The starting design is a 124-residue nanobody that sits against the molybdopterin synthase sulfur carrier subunit from a Candidatus Bathyarchaeota archaeon, using all three CDR loops and part of its framework. Every structure and outcome here is a computer prediction, and none has been tested in the lab.

Target sequence: MSLETKTVEIRVRLLGFLARLYGSDEITLRFDEKPRLIELLGKLAGRKRRFRRALFDEEGDLRWNILLLVNRRDVSVLDGLDTRLKDGDEVVLAPISHGS

Starting nanobody: QVQLVESGGGLVQAGGSLRLSCAASGRLEHVWSLGWFRRAPGKEREFVATIRVRSGITFYTDSVKGRFTISRDHAKNTVSLQMNSLRPEDTAVYYCAAIVVIVDGDLVLIDYYWGQGTRVTVSA

The predicted pose of the binder on its target:
């Protein structure tokens, strides 16, 4: 029995070329229950193949040049892609691009 | 600010090995990663390997996986690149890099600090 039907809202900020590729620099995603970060990234990418390939390599691993923050903390010091998110959390994706 | 000093480059025959070293000093508390990039003649600087300072997680470009190993010595604030099974296409100037990430409210500031580079030449 569901005791509550509140929507979990997560704000996503995209920086640099990720914003240009996606078509927006801020997205609010909604979930029926607290998502894991990997679930959020899946919903964010949806059917946007070029955006998905900018985040993940062919093996499904996050690319080396993506900074991924949850509430201003690097996910590598949290639970990585298994990090559980809650209502009001902010996720930032930023490319660590380096020129020639 | 961050200062980086590389060493260990040189001339080696294909199939050989070299170990590059980079001493980091200065304000290191915001360093997100330490790593190596390279620039071959006539080409743009490209990513080779990096290590996340806080987690120790490593990343490699595909062409060096299984041949190069990045490691960090916390006591000396050095990062090293062990390069095995070297090929002529590994010939490049190798740069040590520190990537600094500062989060200030809504701002995410990303800065790079570079060493002067060390030349690696791999002869056939």

Residues are numbered sequentially along each chain, without an antibody numbering scheme. The binder's F37, F47, T50 and F59 gather around target W64, whose backbone is hydrogen-bonded to binder R52. In CDR1, W32 lies against target L67 and I96, while R54 and S55 in CDR2 meet the target's helical V77 and S76. CDR3 covers a hydrophobic surface formed by target L15, L67, L69 and I96, and reaches the target's R13, R72 and H98.

## Mutant 1: R54I and F59I

Combining R54I and F59I in CDR2 weakens predicted binding relative to the starting design, our first incumbent. R54 had rested on target V77 and F59 on target W64. The mutant cannot be placed reliably on the target, so its contacts are unknown, and neither mutation can be blamed individually.

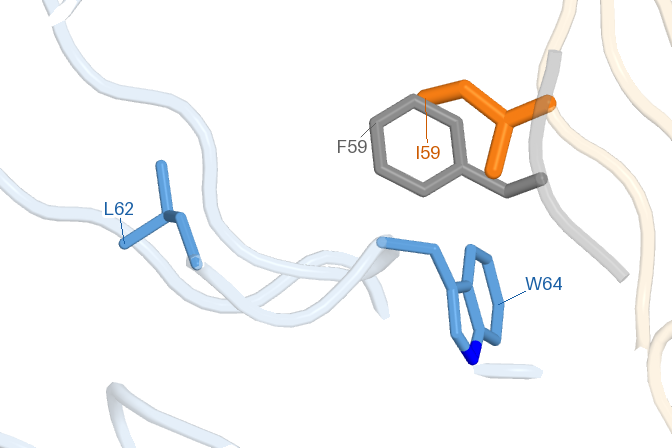
F59I near target L62 and W64, with the old side chain in gray, the new one in orange and target residues in blue. Throughout, dashed lines are the polar contacts of just the one model drawn; a bond that most other predictions lack is treated as absent in the text.

## Mutant 2: W32F

W32F in CDR1 leaves predicted binding about the same. Phenylalanine still covers target L67 and I96 and touches D74, but lacks the ring NH to hydrogen-bond to it. Binder R52 may compensate, gaining a salt bridge to target D74 and a hydrogen bond to the backbone of target I66. The incumbent keeps W32.

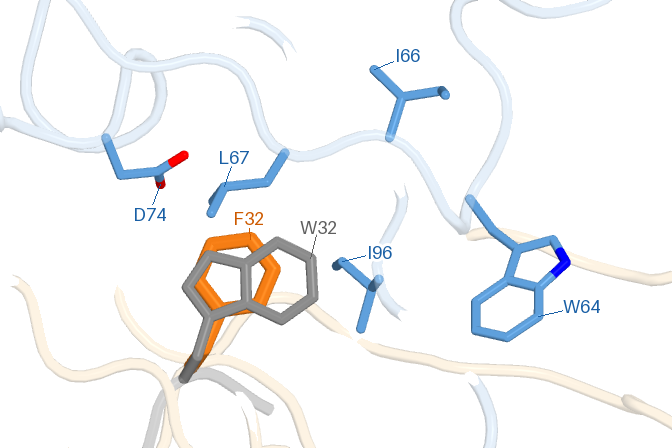
W32F among target W64, I66, L67, D74 and I96.

## Mutant 3: F59T

F59T comes out far behind in the prediction. It replaces the CDR2 ring lying against target W64 with a small polar side chain, and no dependable bound arrangement emerges. Because this mutation is made alone, it suggests that phenylalanine's fit against the tryptophan matters.

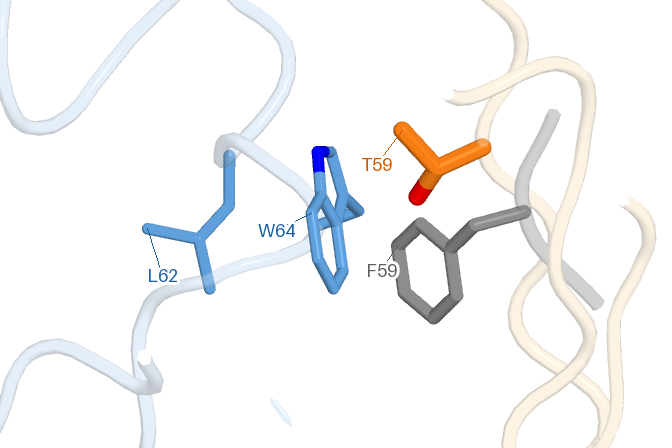
F59T beside target L62 and W64.

## Mutant 4: I110M

The CDR3 mutation I110M is expected to reduce affinity. Isoleucine sits against target I96, whereas the methionine version's placement is too uncertain to read. Both are hydrophobic, so the site may prefer a compact, branched shape to a long, flexible one.

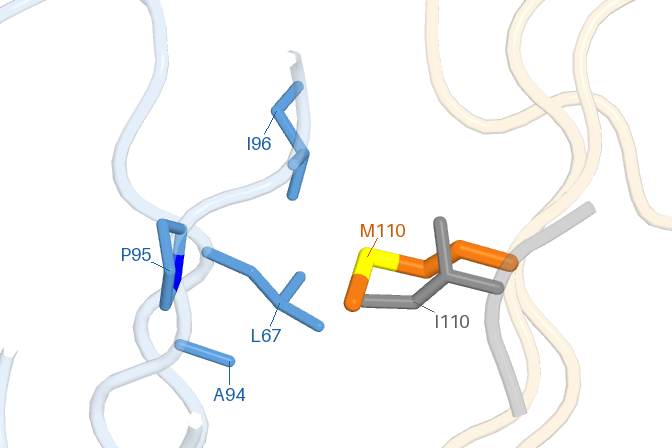
I110M with target L67, A94, P95 and I96.

## Mutant 5: I57L

With I57L in CDR2, the prediction is essentially a tie. Neither side chain keeps a consistent contact with the target, so moving a methyl branch probably changes little at the interface. The starting design remains the incumbent.

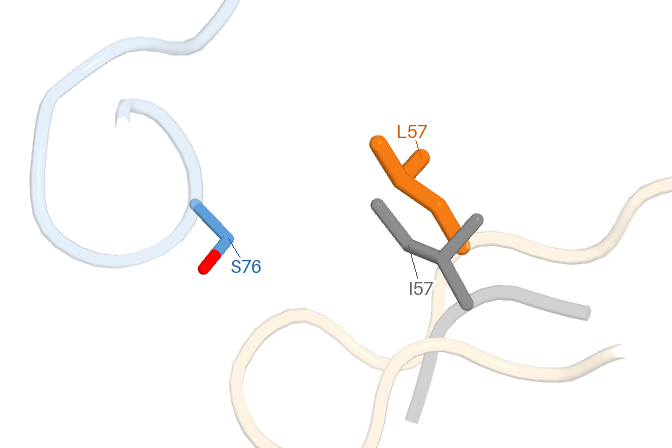
I57L shown with target S76.

## Mutant 6: F59W and G105D

Predicted binding is much weaker with F59W in CDR2 and G105D in CDR3. F59 had touched target W64, and the backbone of G105 had hydrogen-bonded to target R72, but the mutant has no trustworthy bound structure. A larger ring might crowd W64, or losing glycine might strain the loop, and this pair cannot distinguish the two.

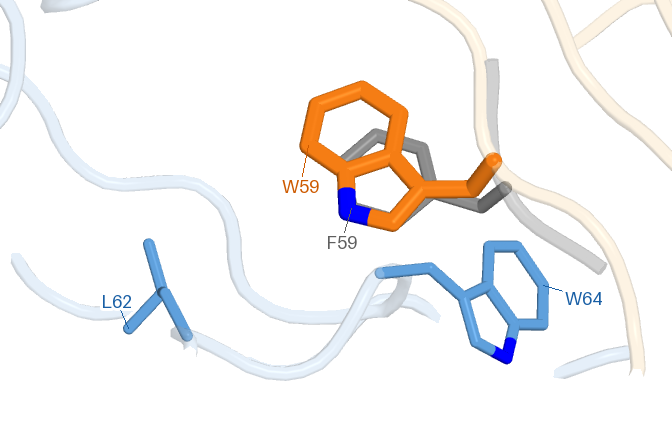
F59W next to target L62 and W64.

## Mutant 7: S55N

S55N in CDR2 comes out ahead in the prediction and is carried into the new incumbent. Serine and asparagine both lie against target S76, so the contacts offer no clear explanation. The longer amide side chain may simply fit this polar spot more closely.

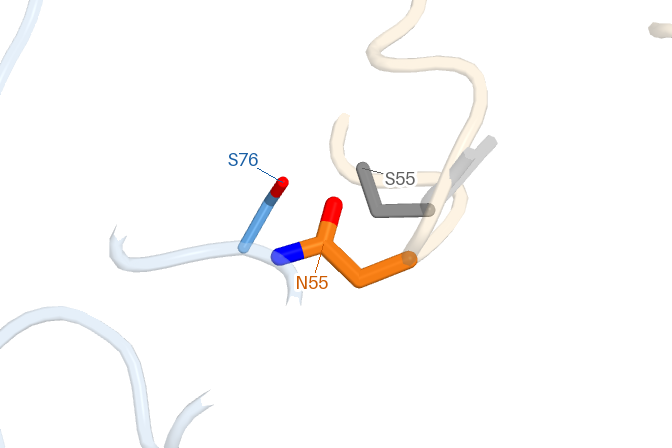
S55N alongside target S76.

## Mutant 8: L109D

Adding L109D in CDR3 weakens predicted binding. Neither residue holds a steady contact with the target, yet binder W32 loses a contact it has with target I66 in the incumbent. The effect is presumably indirect, perhaps because a charge unsettles the loop between the binder's interface residues V108 and I110.

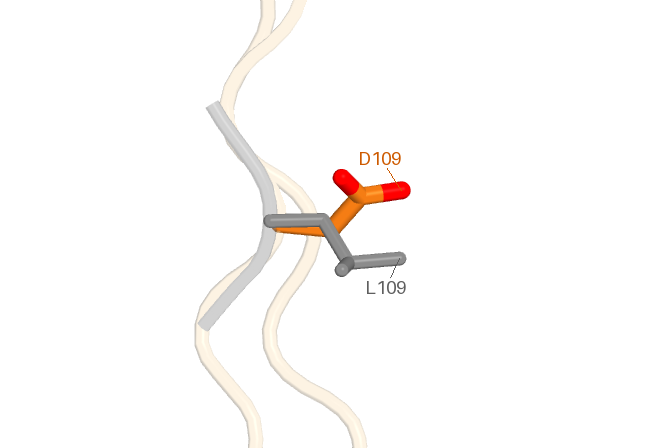
L109D, with no target residue near enough to draw.

## Mutant 9: D111T

D111T, also in CDR3, is expected to enhance affinity, and it joins S55N in the incumbent. The contacts do not explain the gain: position 111 has no lasting target contact before or after, while binder W32 lets go of target I66 and binder T50 of target W64. Removing the charge might favor the loop's bound shape.

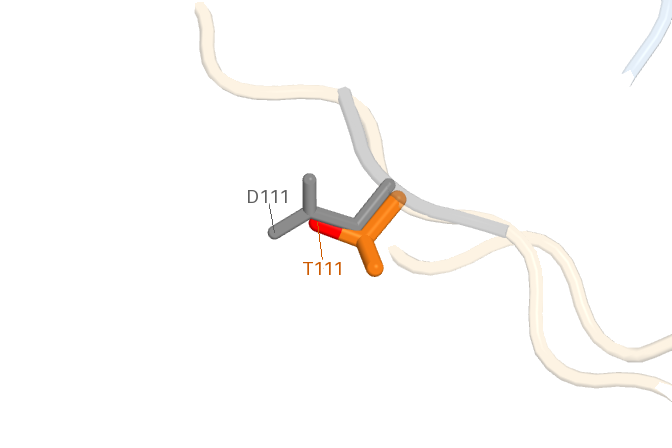
D111T, with no target residue within drawing range.

## Mutant 10: N55S

Restoring the original serine with N55S puts the design far behind in the prediction. Position 55 still touches target S76, and binder T50 even regains target W64, so the contacts leave the drop unexplained. The preference for asparagine evidently holds with T111 present too.

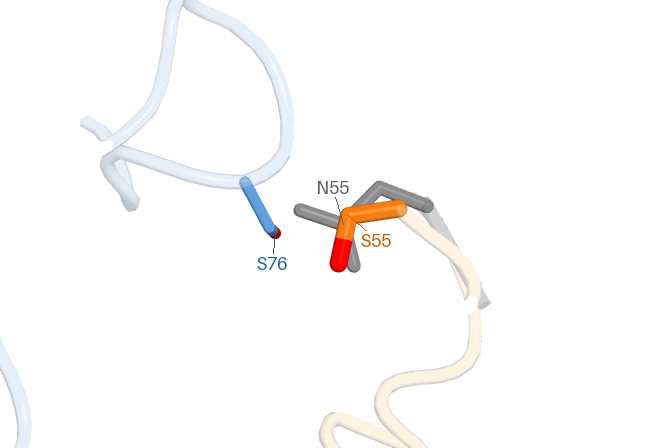
N55S next to target S76.

## Mutant 11: N55L and G105E

Together, N55L and G105E are expected to reduce affinity sharply. In the incumbent, N55 meets target S76 and the G105 backbone bonds to target R72, while the mutant finds no convincing position. Losing either the polar amide or glycine's flexibility could be responsible. As in mutant 6, an acid near target R72 is no guarantee of a gain.

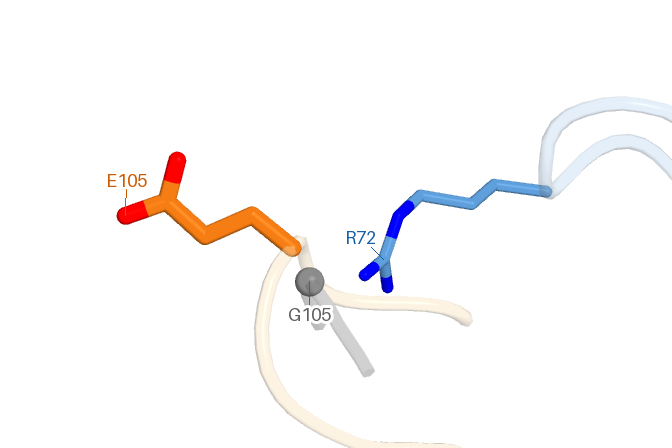
G105E near target R72.

## Mutant 12: R54G and N55S

The CDR2 pair R54G and N55S makes predicted binding much weaker. Arginine had leaned on target V77, whereas glycine only grazes target S76, which position 55 continues to touch. N55S alone already causes a large setback, so the cost of the glycine is unclear.

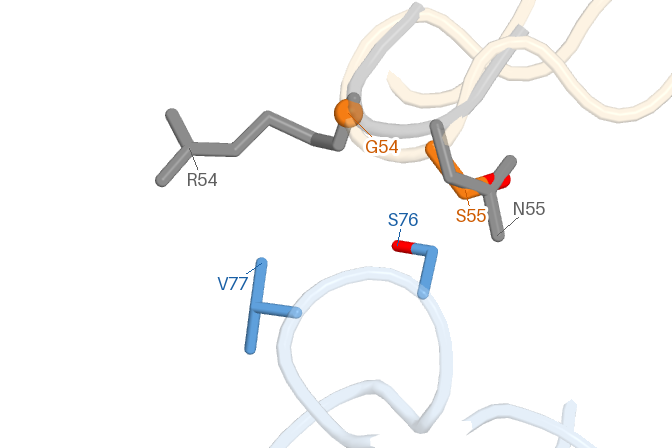
R54G and N55S with target S76 and V77.

## Mutant 13: R54N and Y112I

R54N in CDR2 with Y112I in CDR3 comes out far ahead in the prediction. N54 retains the contact with target V77 and also touches and hydrogen-bonds to target S76. I112 stays against target I96 and H98 but gives up tyrosine's contact with target S97, including a hydrogen bond to its backbone. Binder W32 also regains target I66.

A short amide plausibly suits the target's serine, and a branched hydrocarbon its isoleucine, but neither mutation is tested alone. Both join S55N and D111T in the incumbent.

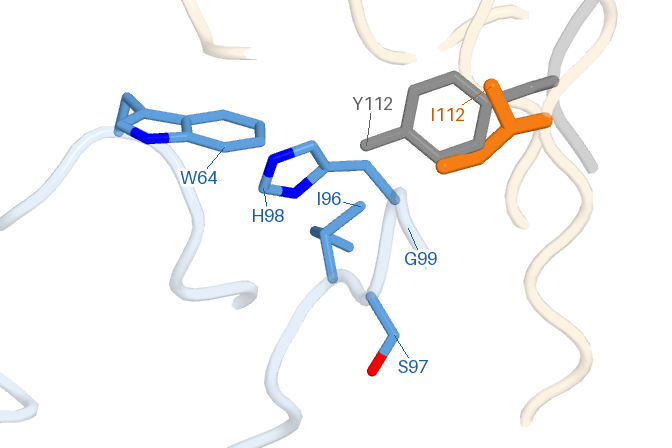
Y112I amid target W64, I96, S97, H98 and G99.

## Mutant 14: V103D

Predicted binding is far weaker after V103D in CDR3. Like valine, aspartate touches target L69 and R72, and it adds a salt bridge and a backbone hydrogen bond to R72. However, that arginine loses its hydrogen bond to binder G105 and the salt bridge it has with the incumbent's D106.

The new acid seems to displace existing partners while putting a charge beside a leucine. Binder D106 is no longer close to the like-charged target E90, but that relief is apparently not enough.

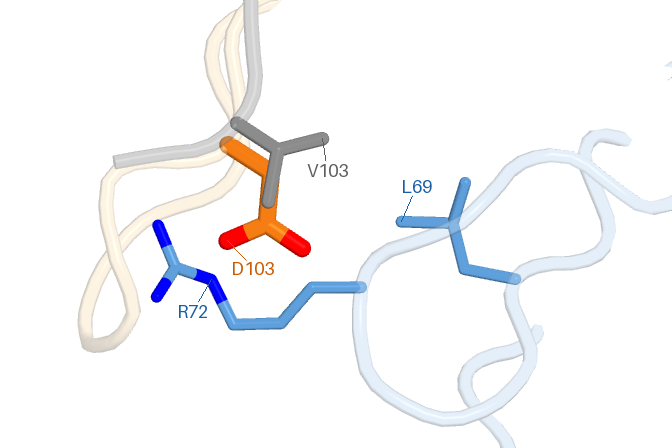
V103D against target L69 and R72.

## Mutant 15: F59P

F59P falls behind the incumbent in the prediction. Phenylalanine now spans target R63 and W64, whereas proline reaches only W64, and binder W32 loses target I66. Proline offers less surface and restricts the CDR2 backbone, and either property could account for the loss.

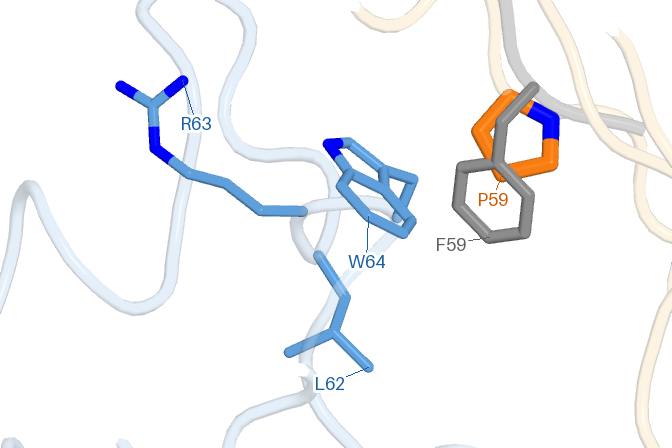
F59P with target L62, R63 and W64.

## Mutant 16: V108I

V108I in CDR3 makes no appreciable difference to predicted affinity. Isoleucine keeps valine's contacts with target L15 and L69 and extends to V92. This hydrophobic patch appears to accommodate the extra carbon without rewarding it, and V108 stays.

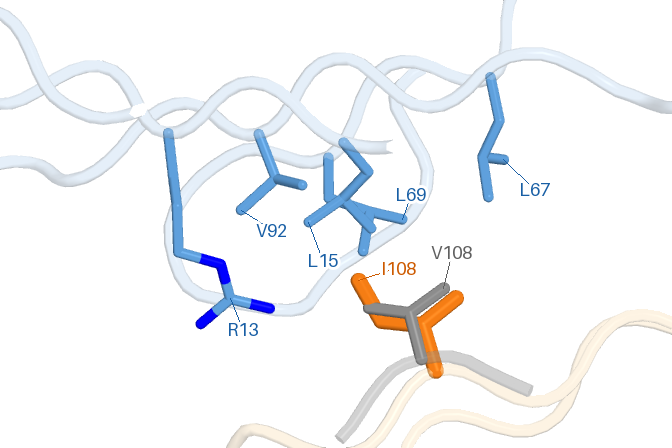
V108I among target R13, L15, L67, L69 and V92.

## Mutant 17: I99L

I99L in CDR3 is expected to reduce affinity greatly. Both isomers touch target I96, and binder R45 even gains a backbone hydrogen bond to target H98, so the contacts do not account for the result. Isoleucine's branching close to the backbone may help hold the base of the loop in shape.

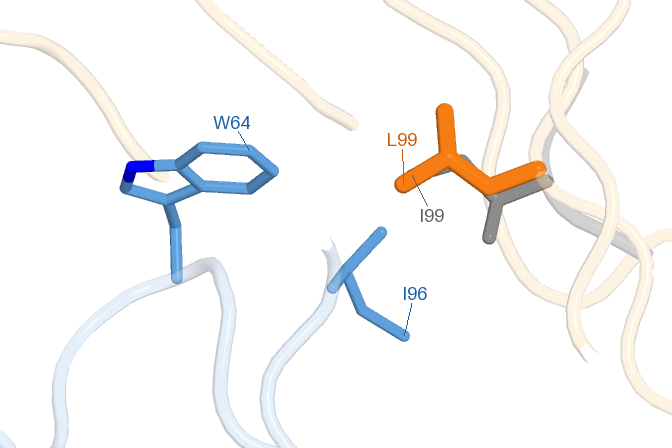
I99L beside target W64 and I96.

## Mutant 18: N54D and I112N

With N54D and I112N, predicted binding is much weaker. D54 keeps the hydrogen bond to target S76 but loses the packing against S76 and V77, and brings a negative charge close to target D74. N112 bonds to the backbone of target S97 instead of resting on I96 and H98.

Elsewhere, binder T50 and I99 pick up target W64, but binder R52 loses its bond to that residue's backbone, and binder W32 and N55 lose target I66 and S76 respectively. Charge repulsion and lost hydrophobic contact are both plausible causes.

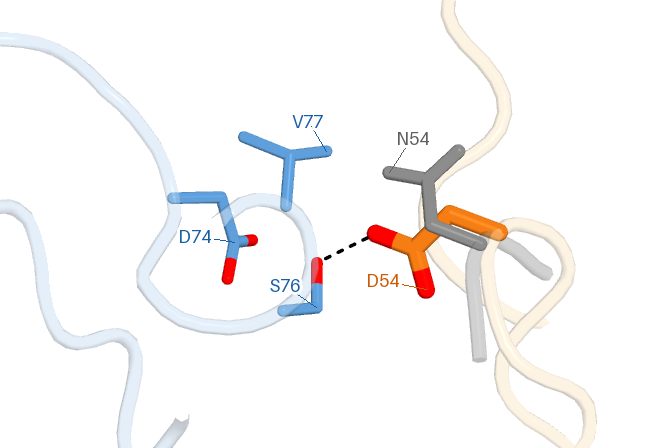
N54D near target D74, S76 and V77.

## Mutant 19: I110L

I110L in CDR3 comes out behind in the prediction. The incumbent's isoleucine bridges target L67 and I96, while leucine reaches only I96. Taken with I110M, this suggests that the site responds to isoleucine's particular shape as well as its hydrophobicity.

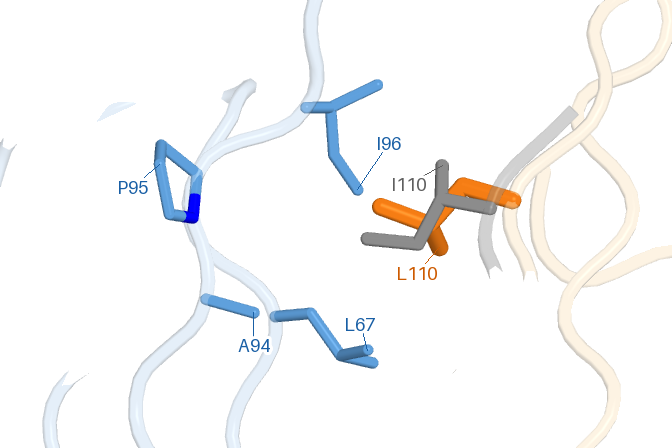
I110L alongside target L67, A94, P95 and I96.

## The final design and what the target wants

The best design is mutant 13, carrying R54N, S55N, D111T and Y112I. Its predicted binding is much stronger than the starting design's, and its interface is modelled with confidence.

Final nanobody: QVQLVESGGGLVQAGGSLRLSCAASGRLEHVWSLGWFRRAPGKEREFVATIRVNNGITFYTDSVKGRFTISRDHAKNTVSLQMNSLRPEDTAVYYCAAIVVIVDGDLVLITIYWGQGTRVTVSA

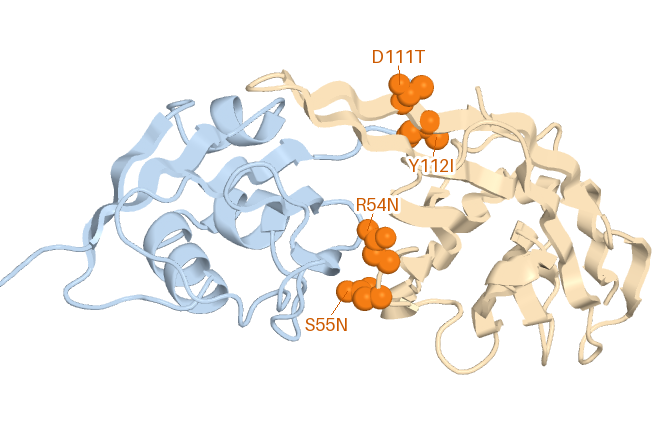
The whole final complex, with the target in pale blue, the binder in pale orange and the side chains that differ from the start as orange spheres.

The predictions favor a closely fitted hydrophobic center. Target W64 is met by the binder's aromatic F37, F47 and F59, and every mutant replacing F59 falls behind. Around target L67 and I96, isoleucine is preferred at binder positions 99 and 110, with I112 alongside. There is more latitude at binder position 32, which takes tryptophan or phenylalanine, and at 108, which takes valine or isoleucine.

At the polar edge, the predictions favor neutral amides facing target S76 and V77. Binder N55 has support from single mutations, while N54 has support only in combination with I112. Near target R72, they favor keeping the binder's V103, G105 and D106 arrangement, and away from direct contact they prefer threonine to aspartate at binder position 111.

The changes to avoid are leucine at binder positions 99 and 110, methionine at 110, and new acids at 103 or 109. Acids at 54 and 105 are also suspect, though they appear only in double mutants. In these predictions, an extra salt bridge or hydrogen bond counts for little if the surrounding fit is disturbed.